A lone tyrosine, with a phenylalanine beside it, forms an aromatic patch in the helical binding site on the flagellar protein FliJ from Sphingomonadales. Our binder is a 74-residue minibinder. Its structures and binding changes all come from computational prediction, with nothing measured at the bench.

Target sequence: MKTPYDGAMRVQQREIDDVRVAISVQVSQLVQIENNRAEVEAAMEREARIAAGDILFSSHAYVERMCAQRARLREDQAVVDAQLGRLRNKAMAAYSSFKAIESAADSFRTEAERARENAEQAQLDDRSATAFALGRGPVRRRSP

Starting binder: SLSSIKKALETLLILGAIIKEKNDDNDDDDDKKFLKEIKFMIKVLKKIFKKNGNDEESKEILKSFEKRLKKLES

This is the structural model for those sequences.
């Protein structure tokens, strides 16, 4: 059954879909960042094992580069984390708005159905009264 | 961070439940793509938790996500 809230629900559904896609994109980005961080940590662990056997002068530039990359990945993660926070807030607001509109649509549908049932009963009552007035009531008459 | 991925997955699962409740037949391709993305993200979380020691809290979180995903698929 159509309600005056159907358009608003479709708008909210599109907002939910948009936020859903945006969240998925950002999570994929975080996954990439986590994989890159794991690679950097593994590389630094291998370098630490090598350094246990000698002085790090020849590996200083390598360690410095790995530390810089780790810091950049940390910064990238913070940016995506902040964006996910904003998208999560949008998602929860869109969810709340959709549920409120859905509830209003349900109430409207319930009231419209009750109004239709009342109108159908009134129409049936009128039909019986009209049939009686025209002499078309229940077959109880015996005299012409 | 892991906290952000966890929170994002919780949000996606909530939004997925709305889609399931409303209409399963409407635009199946978008729903299937969405479920595949959730599955992929859970797999990645498993990998990351394994690398980080796979403690009991991590296991419970993954179990909860997999249960909620199964609800969306059914």
């Amino acid at each position: 059954m159509k309600t005056p809230y159907d358009g608003a629900m479709r708008v909210q559904q599109r907002e939910i879909d948009d936020v859903r896609v945006a969240i998925s994109v950002q999570v994929s980005q975080l996954v990439q960042i986590e994989n890159n961080r794991a690679e950097v940590e593994a590389a630094m662990e291998r370098e630490a094992r090598i350094a246990a056997g000698d002085i790090l002068f020849s590996s200083h530039a390598y360690v410095e580069r790995m530390c810089a990359q780790r810091a950049r990945l940390r910064e990238d993660q913070a940016v995506v984390d902040a964006q996910l926070g904003r998208l999560r807030n949008k998602a929860m607001a869109a969810y709340s708005s959709f549920k409120a509109i859905e509830s209003a649509a349900d109430s409207f549908r319930t009231e419209a159905e009750r109004a239709r049932e009342n109108a159908e009963q009134a129409q049936l009552d009128d039909r019986s009264a009209t049939a009686f007035a025209l002499g078309r009531g229940p077959v109880r008459r015996r005299s012409p | 961070s892991l906290s952000s991925i966890k929170k994002a997955l919780e949000t996606l699962l909530i939004l997925g439940a709305i889609i399931k409740e409303k209409n399963d037949d409407n635009d199946d391709d978008d729903d299937k793509k969405f479920l595949k993305e959730i599955k992929f993200m859970i797999k990645v979380l498993k990998k990351i938790f394994k690398k980080n020691g796979n403690d009991e809290e991590s296991k419970e979180i993954l179990k909860s996500f997999e249960k909620r995903l199964k609800k969306l698929e059914s």

Each candidate makes substitutions in the working design, the best binder so far.

## Candidate 1: I19Q

Problem: Binder Ile19 rests against target Arg20. Does I19Q enhance binding?

Solution: No, predicted binding is essentially unaltered, so Ile19 stays. Gln19 hydrogen-bonds to Arg20, apparently an even trade for the packing.

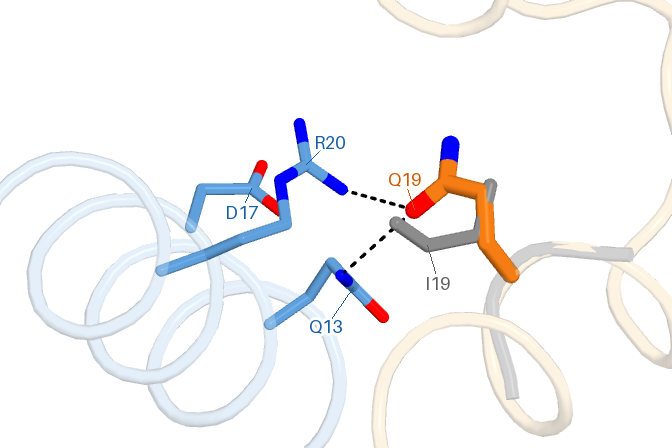
I19Q near target Gln13, Asp17 and Arg20, with the old side chain gray, the new one orange and target residues blue. The close-ups each come from a single predicted structure, whose polar contacts are dashed; the discussion ignores those that don't recur across predictions.

## Candidate 2: K7Q/L15F/I48L

Problem: Binder Lys7 touches target Arg88, Leu15 meets target Ile16 and Arg20, and Ile48 grazes target Glu34. After K7Q/L15F/I48L, how well does it bind?

Solution: About as well as before, by prediction, and nothing is kept. Those contacts persist, and Phe15 also reaches target Val19 and Ala91, suggesting room for a larger hydrophobic group.

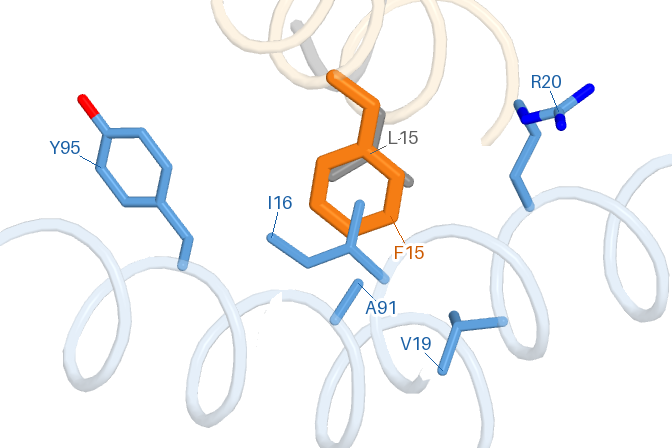
L15F among target Ile16, Val19, Arg20 and Ala91.

## Candidate 3: T11S/I14S/K51E

Problem: Binder Thr11 packs and hydrogen-bonds with target Arg88, Ile14 lies against target Tyr95, and Lys51 brushes target Ala38. Is T11S/I14S/K51E a downgrade?

Solution: Yes, a predicted downgrade, and it is dropped. No reliable pose emerges. Both serines remove nonpolar surface, a plausible cost, though the charge reversal may contribute.

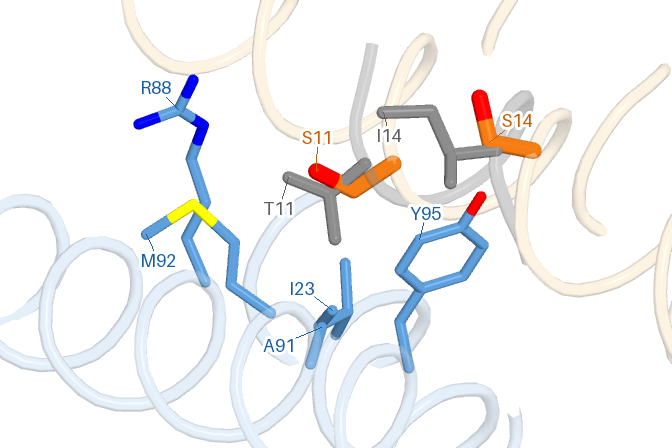
T11S and I14S near target Ile23, Arg88 and Tyr95.

## Candidate 4: L12H/L15Q/K51M

Problem: Binder Leu12 and Leu15 together cover target Ile16, Arg20 and Ile23, while Lys51 skims target Ala38. Would you expect L12H/L15Q/K51M to destabilise the complex?

Solution: Yes, the modelled complex is greatly destabilised, and the set is discarded. The binder's placement becomes uncertain, perhaps because polar groups are costly to bury against the target's isoleucines.

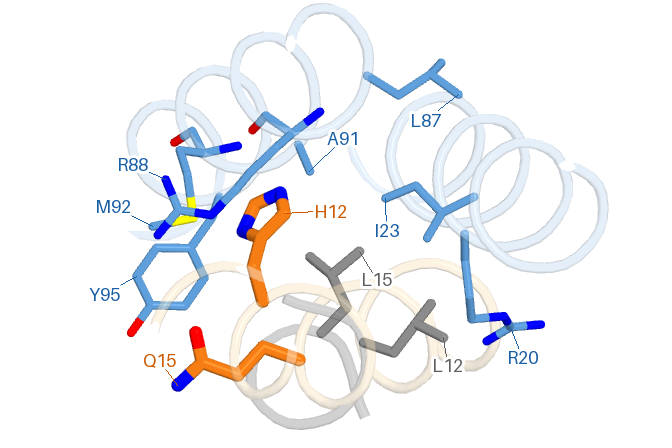
L12H and L15Q, laid onto the earlier design's pose, near target Arg20, Ile23 and Ala91.

## Candidate 5: E21T

Problem: Binder Glu21 only just reaches target Lys99. Does E21T improve, impair or maintain binding?

Solution: It maintains predicted binding and is not kept. Thr21 grazes target Phe98 and Glu102, and binder Glu37 adds packing against target Ser24. Position 21 seems too peripheral to matter much.

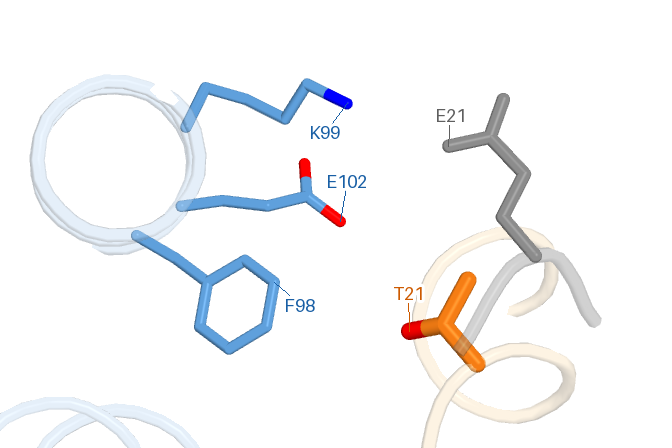
E21T beside target Phe98, Lys99 and Glu102.

## Candidate 6: K7R

Problem: Binder Lys7 lies along target Arg88. Does K7R favour or disfavour binding?

Solution: Neither, in the prediction, so Lys7 remains. Arg7 makes the same contact, as one might expect from another long, positive side chain.

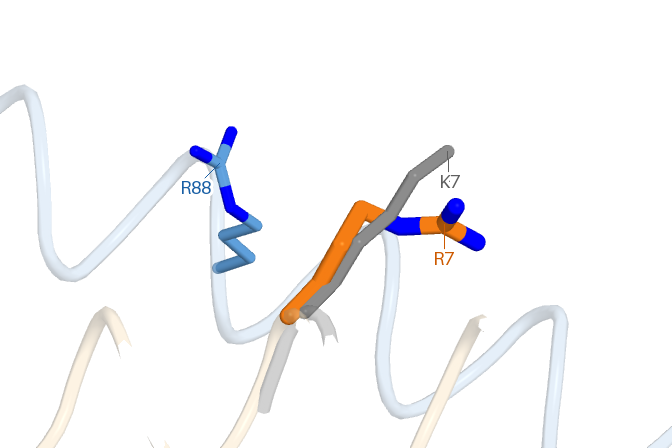
K7R next to target Arg88.

## Candidate 7: A8Q

Problem: Ala8, on the binder's first helix, sits against target Leu84. Does A8Q enhance binding?

Solution: No, predicted binding falls sharply, and Ala8 stays. There is no dependable pose to inspect, but a spot that suits a methyl group probably cannot accommodate a long, polar glutamine.

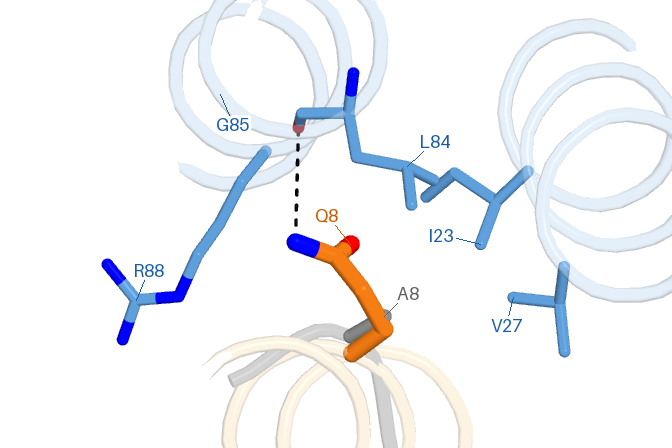
A8Q near target Ile23, Val27 and Leu84.

## Candidate 8: S1T/I14F/L15A

Problem: Binder Ser1 touches target Gln77 and hydrogen-bonds to target Asp81. Ile14 meets target Tyr95, and Leu15 target Ile16 and Arg20. How well does S1T/I14F/L15A bind?

Solution: Far less well, the prediction says, and it is dropped. The pose is unresolved. Ala15 may leave a gap or Phe14 may crowd the interface; their effects cannot be separated from that of Thr1.

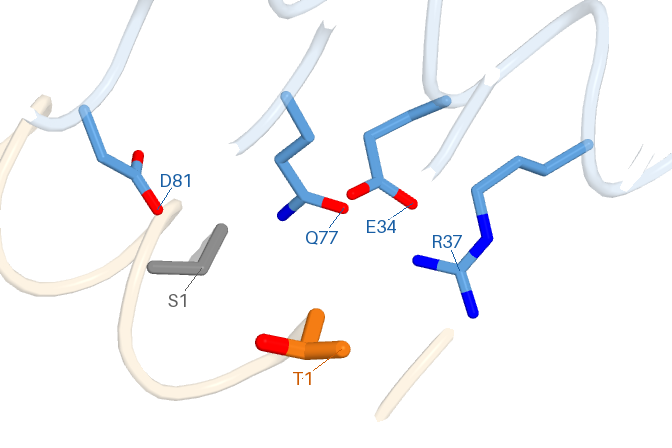
S1T near target Glu34, Arg37, Gln77 and Asp81.

## Candidate 9: S4T/K39Q/L62F

Problem: Binder Ser4 hydrogen-bonds to target Asp81. Lys39 and Leu62, on the binder's second and third helices, make no lasting target contact. Should S4T/K39Q/L62F count as a downgrade?

Solution: No, it is a large predicted upgrade and becomes the working design. Thr4 keeps the hydrogen bond and adds packing against target Leu30 and Asp81. The pose shifts, and binder Lys7 gains a salt bridge to Asp81 and contact with target Leu84. Meanwhile, binder Ile5, Leu12 and Leu15 let go of target Leu30, Arg20 and Ile16, respectively.

Threonine's extra methyl may seat the helix better, but the other substitutions could help by adjusting the binder's fold, so none earns sole credit.

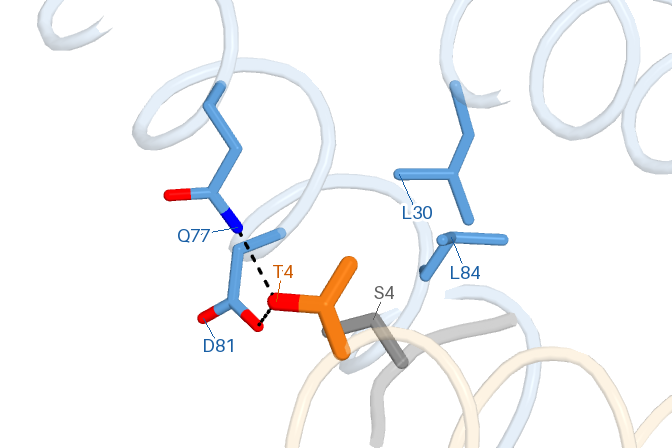
S4T among target Leu30, Gln77, Asp81 and Leu84.

## Candidate 10: E21G

Problem: Binder Glu21 now touches target Tyr95 and Phe98, hydrogen-bonds to that tyrosine and forms a salt bridge with target Lys99. Would E21G destabilise the complex?

Solution: No, computed stability stays about the same, and Glu21 is retained. Gly21 merely brushes target Phe98 and Glu102, while binder Thr11 and Met41 gain packing with target Arg88 and Ser24. The glutamate's bonds may be worth little in competition with water.

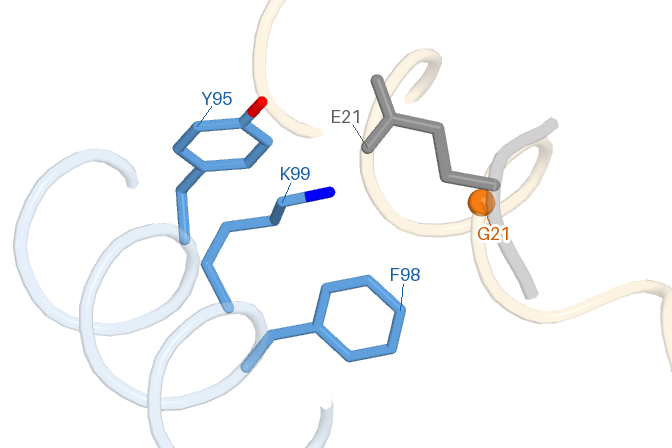
E21G beside target Tyr95, Phe98 and Lys99.

## Candidate 11: E21Q/K22L/D31G

Problem: Binder Glu21 and Asp31 form salt bridges with target Lys99 and Arg20, and Lys22 leans on target Phe98. Does E21Q/K22L/D31G improve, impair or maintain binding?

Solution: It is expected to maintain binding and is not adopted. Gln21 hydrogen-bonds to target Glu102, and Leu22 still meets Phe98. Gly31 loses contact, but binder Asp30 takes over the bridge to Arg20, possibly compensating.

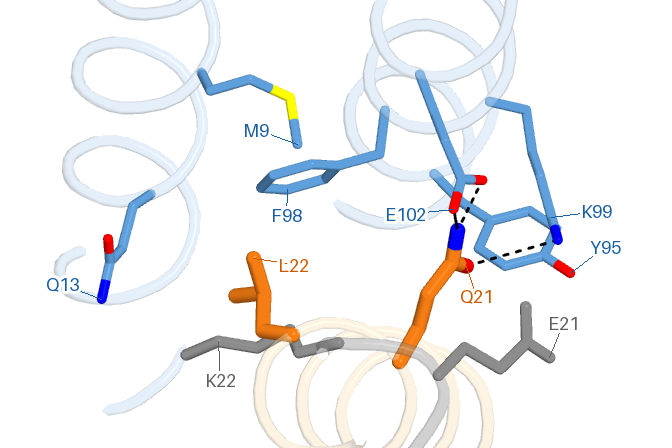
E21Q and K22L near target Phe98, Lys99 and Glu102.

## Candidate 12: D31E

Problem: Binder Asp31 pairs with target Arg20. Does lengthening it with D31E favour or disfavour binding?

Solution: It is predicted to do neither, so Asp31 stays. Glu31 makes no steady target contact, and binder Ile14 and Glu21 lose packing against target Tyr95. The salt bridge looks dispensable.

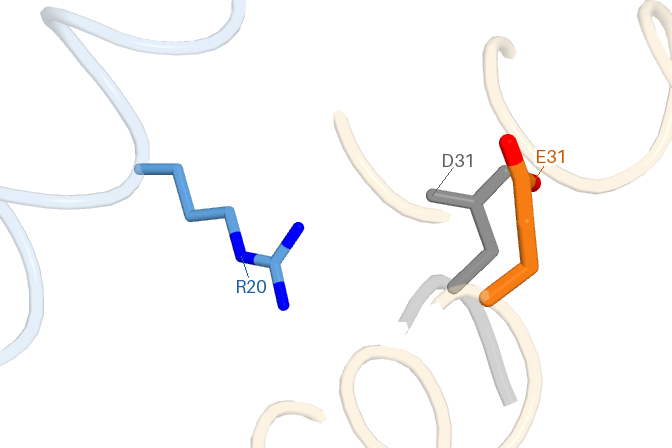
D31E near target Arg20.

## Candidate 13: L15A/E21W/I48L

Problem: Binder Leu15 now sits against target Val19 and Ile23, Glu21 against target Tyr95, Phe98 and Lys99, and Ile48 against target Val31 and Glu34. Does L15A/E21W/I48L enhance binding?

Solution: No, it reduces predicted binding and is set aside. Trp21 reaches target Met9, Phe98 and Glu102, binder Lys22 leaves Phe98, and Leu48 keeps the old contacts. Ala15 no longer reaches the target, making it the likeliest cause: every candidate with a small or polar residue here fares worse, though always alongside other substitutions.

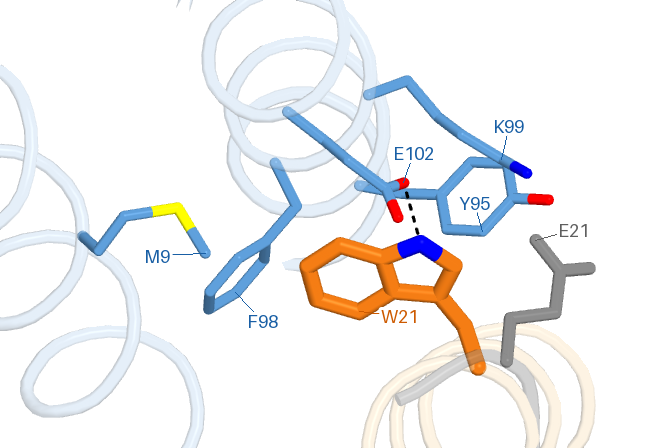
E21W near target Met9, Phe98 and Glu102.

## Candidate 14: E10Y/I18S/F49L

Problem: Binder Glu10 forms a salt bridge with target Arg88, Ile18 nestles among target Ile16, Ala94 and Tyr95, and Phe49 has no stable target contact. After E10Y/I18S/F49L, how well does it bind?

Solution: Much less well, by prediction, so nothing carries forward. Tyr10 touches Arg88 without the charge pairing, Ser18 retains only Tyr95, and Leu49 stays off the interface. Contacts rearrange along the first helix, with binder Ala8 and Thr11 losing target Leu84 and Leu87. Lost charge pairing and hydrophobic packing could both contribute.

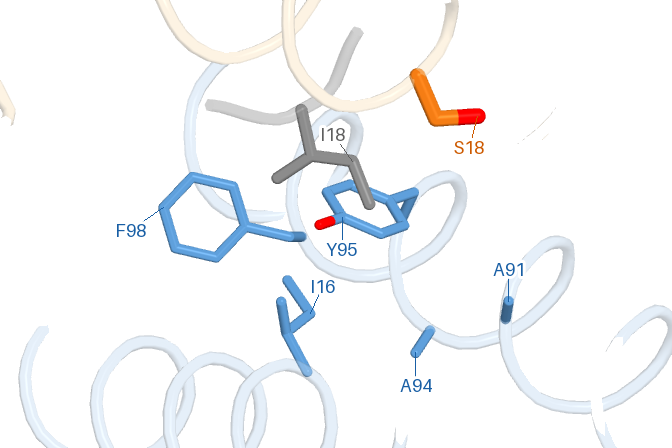
I18S among target Ile16, Ala94, Tyr95 and Phe98.

## Candidate 15: F34Q

Problem: Phe34, on the binder's second helix, rests on target Arg20. Is F34Q a step down from the working design?

Solution: No, it is a predicted upgrade, and it carries forward. Gln34 still touches Arg20, binder Met41 gains target Ser24, and binder Glu21 leaves target Tyr95 and approaches target Glu102. These contacts do not clearly explain the gain, though an amide may suit the arginine's polar surroundings.

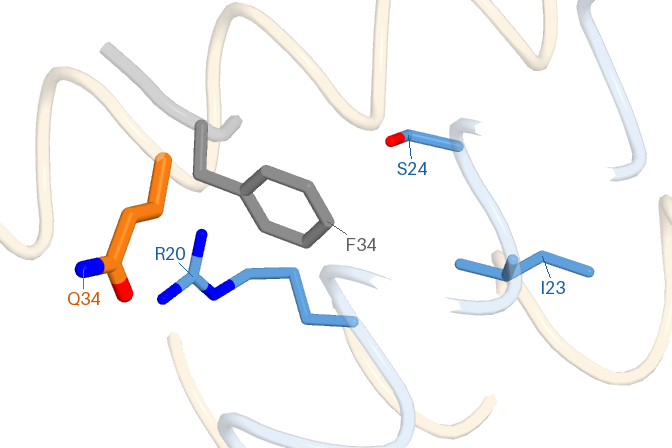
F34Q beside target Arg20, Ile23 and Ser24.

## Candidate 16: A8Q/E10I/E21K

Problem: Binder Ala8 touches target Leu84, while Glu10 and Glu21 pair with target Arg88 and Lys99. Would you expect A8Q/E10I/E21K to destabilise the complex?

Solution: Yes, severely in the prediction, and it is discarded. No trustworthy pose remains. A8Q alone is very damaging in the starting design and may suffice here, although both acidic partners also disappear.

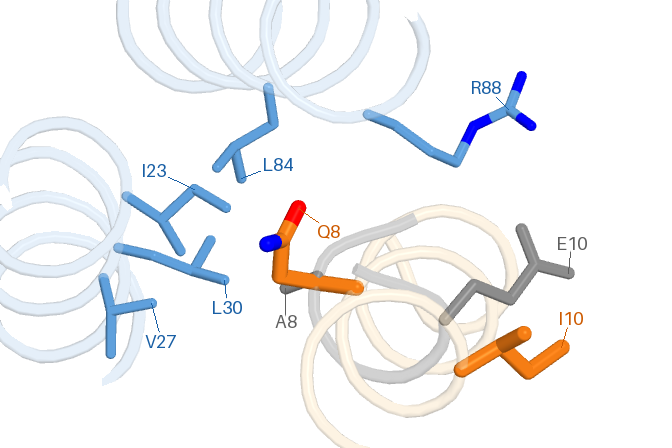
A8Q and E10I near target Val27, Leu84 and Arg88.

## Candidate 17: I18L

Problem: Binder Ile18 contacts target Ile16, Ala94, Tyr95 and Phe98. Does I18L improve, impair or maintain binding?

Solution: Modelled binding is maintained, and Ile18 stays. Leu18 touches the same residues, and binder Glu21 regains Tyr95. Hydrophobic bulk seems to matter more here than branching.

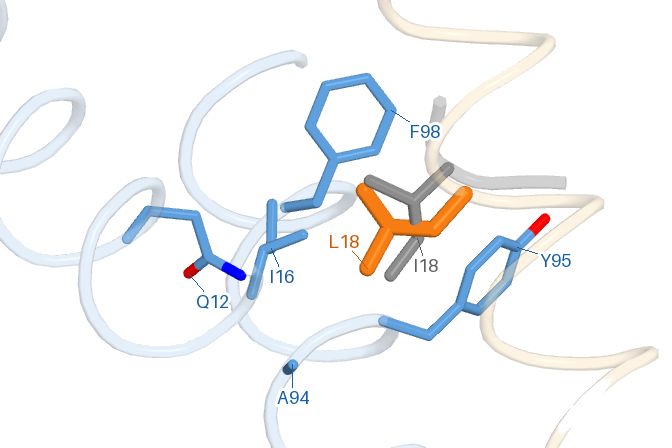
I18L among target Ile16, Ala94, Tyr95 and Phe98.

## What FliJ wants from a binder

The best design carries S4T/F34Q/K39Q/L62F and is predicted to bind far better than the start, with a confidently modelled interface.

Final binder: SLSTIKKALETLLILGAIIKEKNDDNDDDDDKKQLKEIQFMIKVLKKIFKKNGNDEESKEIFKSFEKRLKKLES

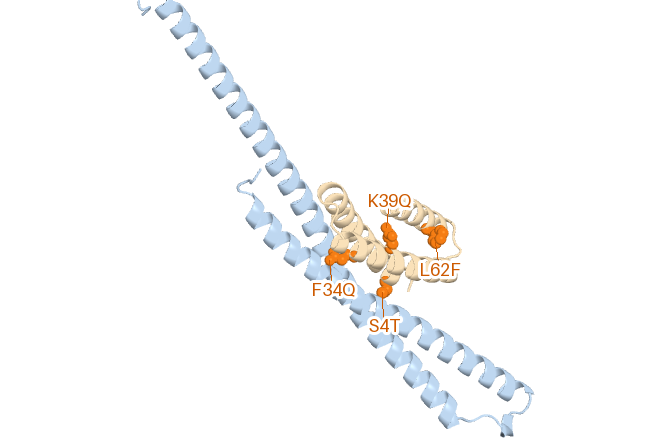
The final complex, with the target pale blue, the binder pale orange and side chains that differ from the start as orange spheres.

The predictions favour a binder whose first helix carries most of the interface. It presents a small Ala8 to target Leu84, Thr11 and Leu12 to target Ile23, and Ile14 to target Tyr95. Positions 15 and 18 suit substantial hydrophobic groups: leucine or phenylalanine near target Val19, and isoleucine or leucine at the aromatic patch.

Polar contacts border this stripe, with binder Thr4 and Lys7 engaging target Asp81 and Glu10 pairing with target Arg88. On the second helix, glutamine is favoured over phenylalanine at 34, while Met41, Leu45 and Ile48 cover target Val27 and Val31.

Binder positions 19, 21 and 31 tolerate the single substitutions tried, even when a salt bridge is lost. The predictions argue against glutamine at 8 and, from combined substitutions only, against small or polar replacements at 12, 14, 15 and 18.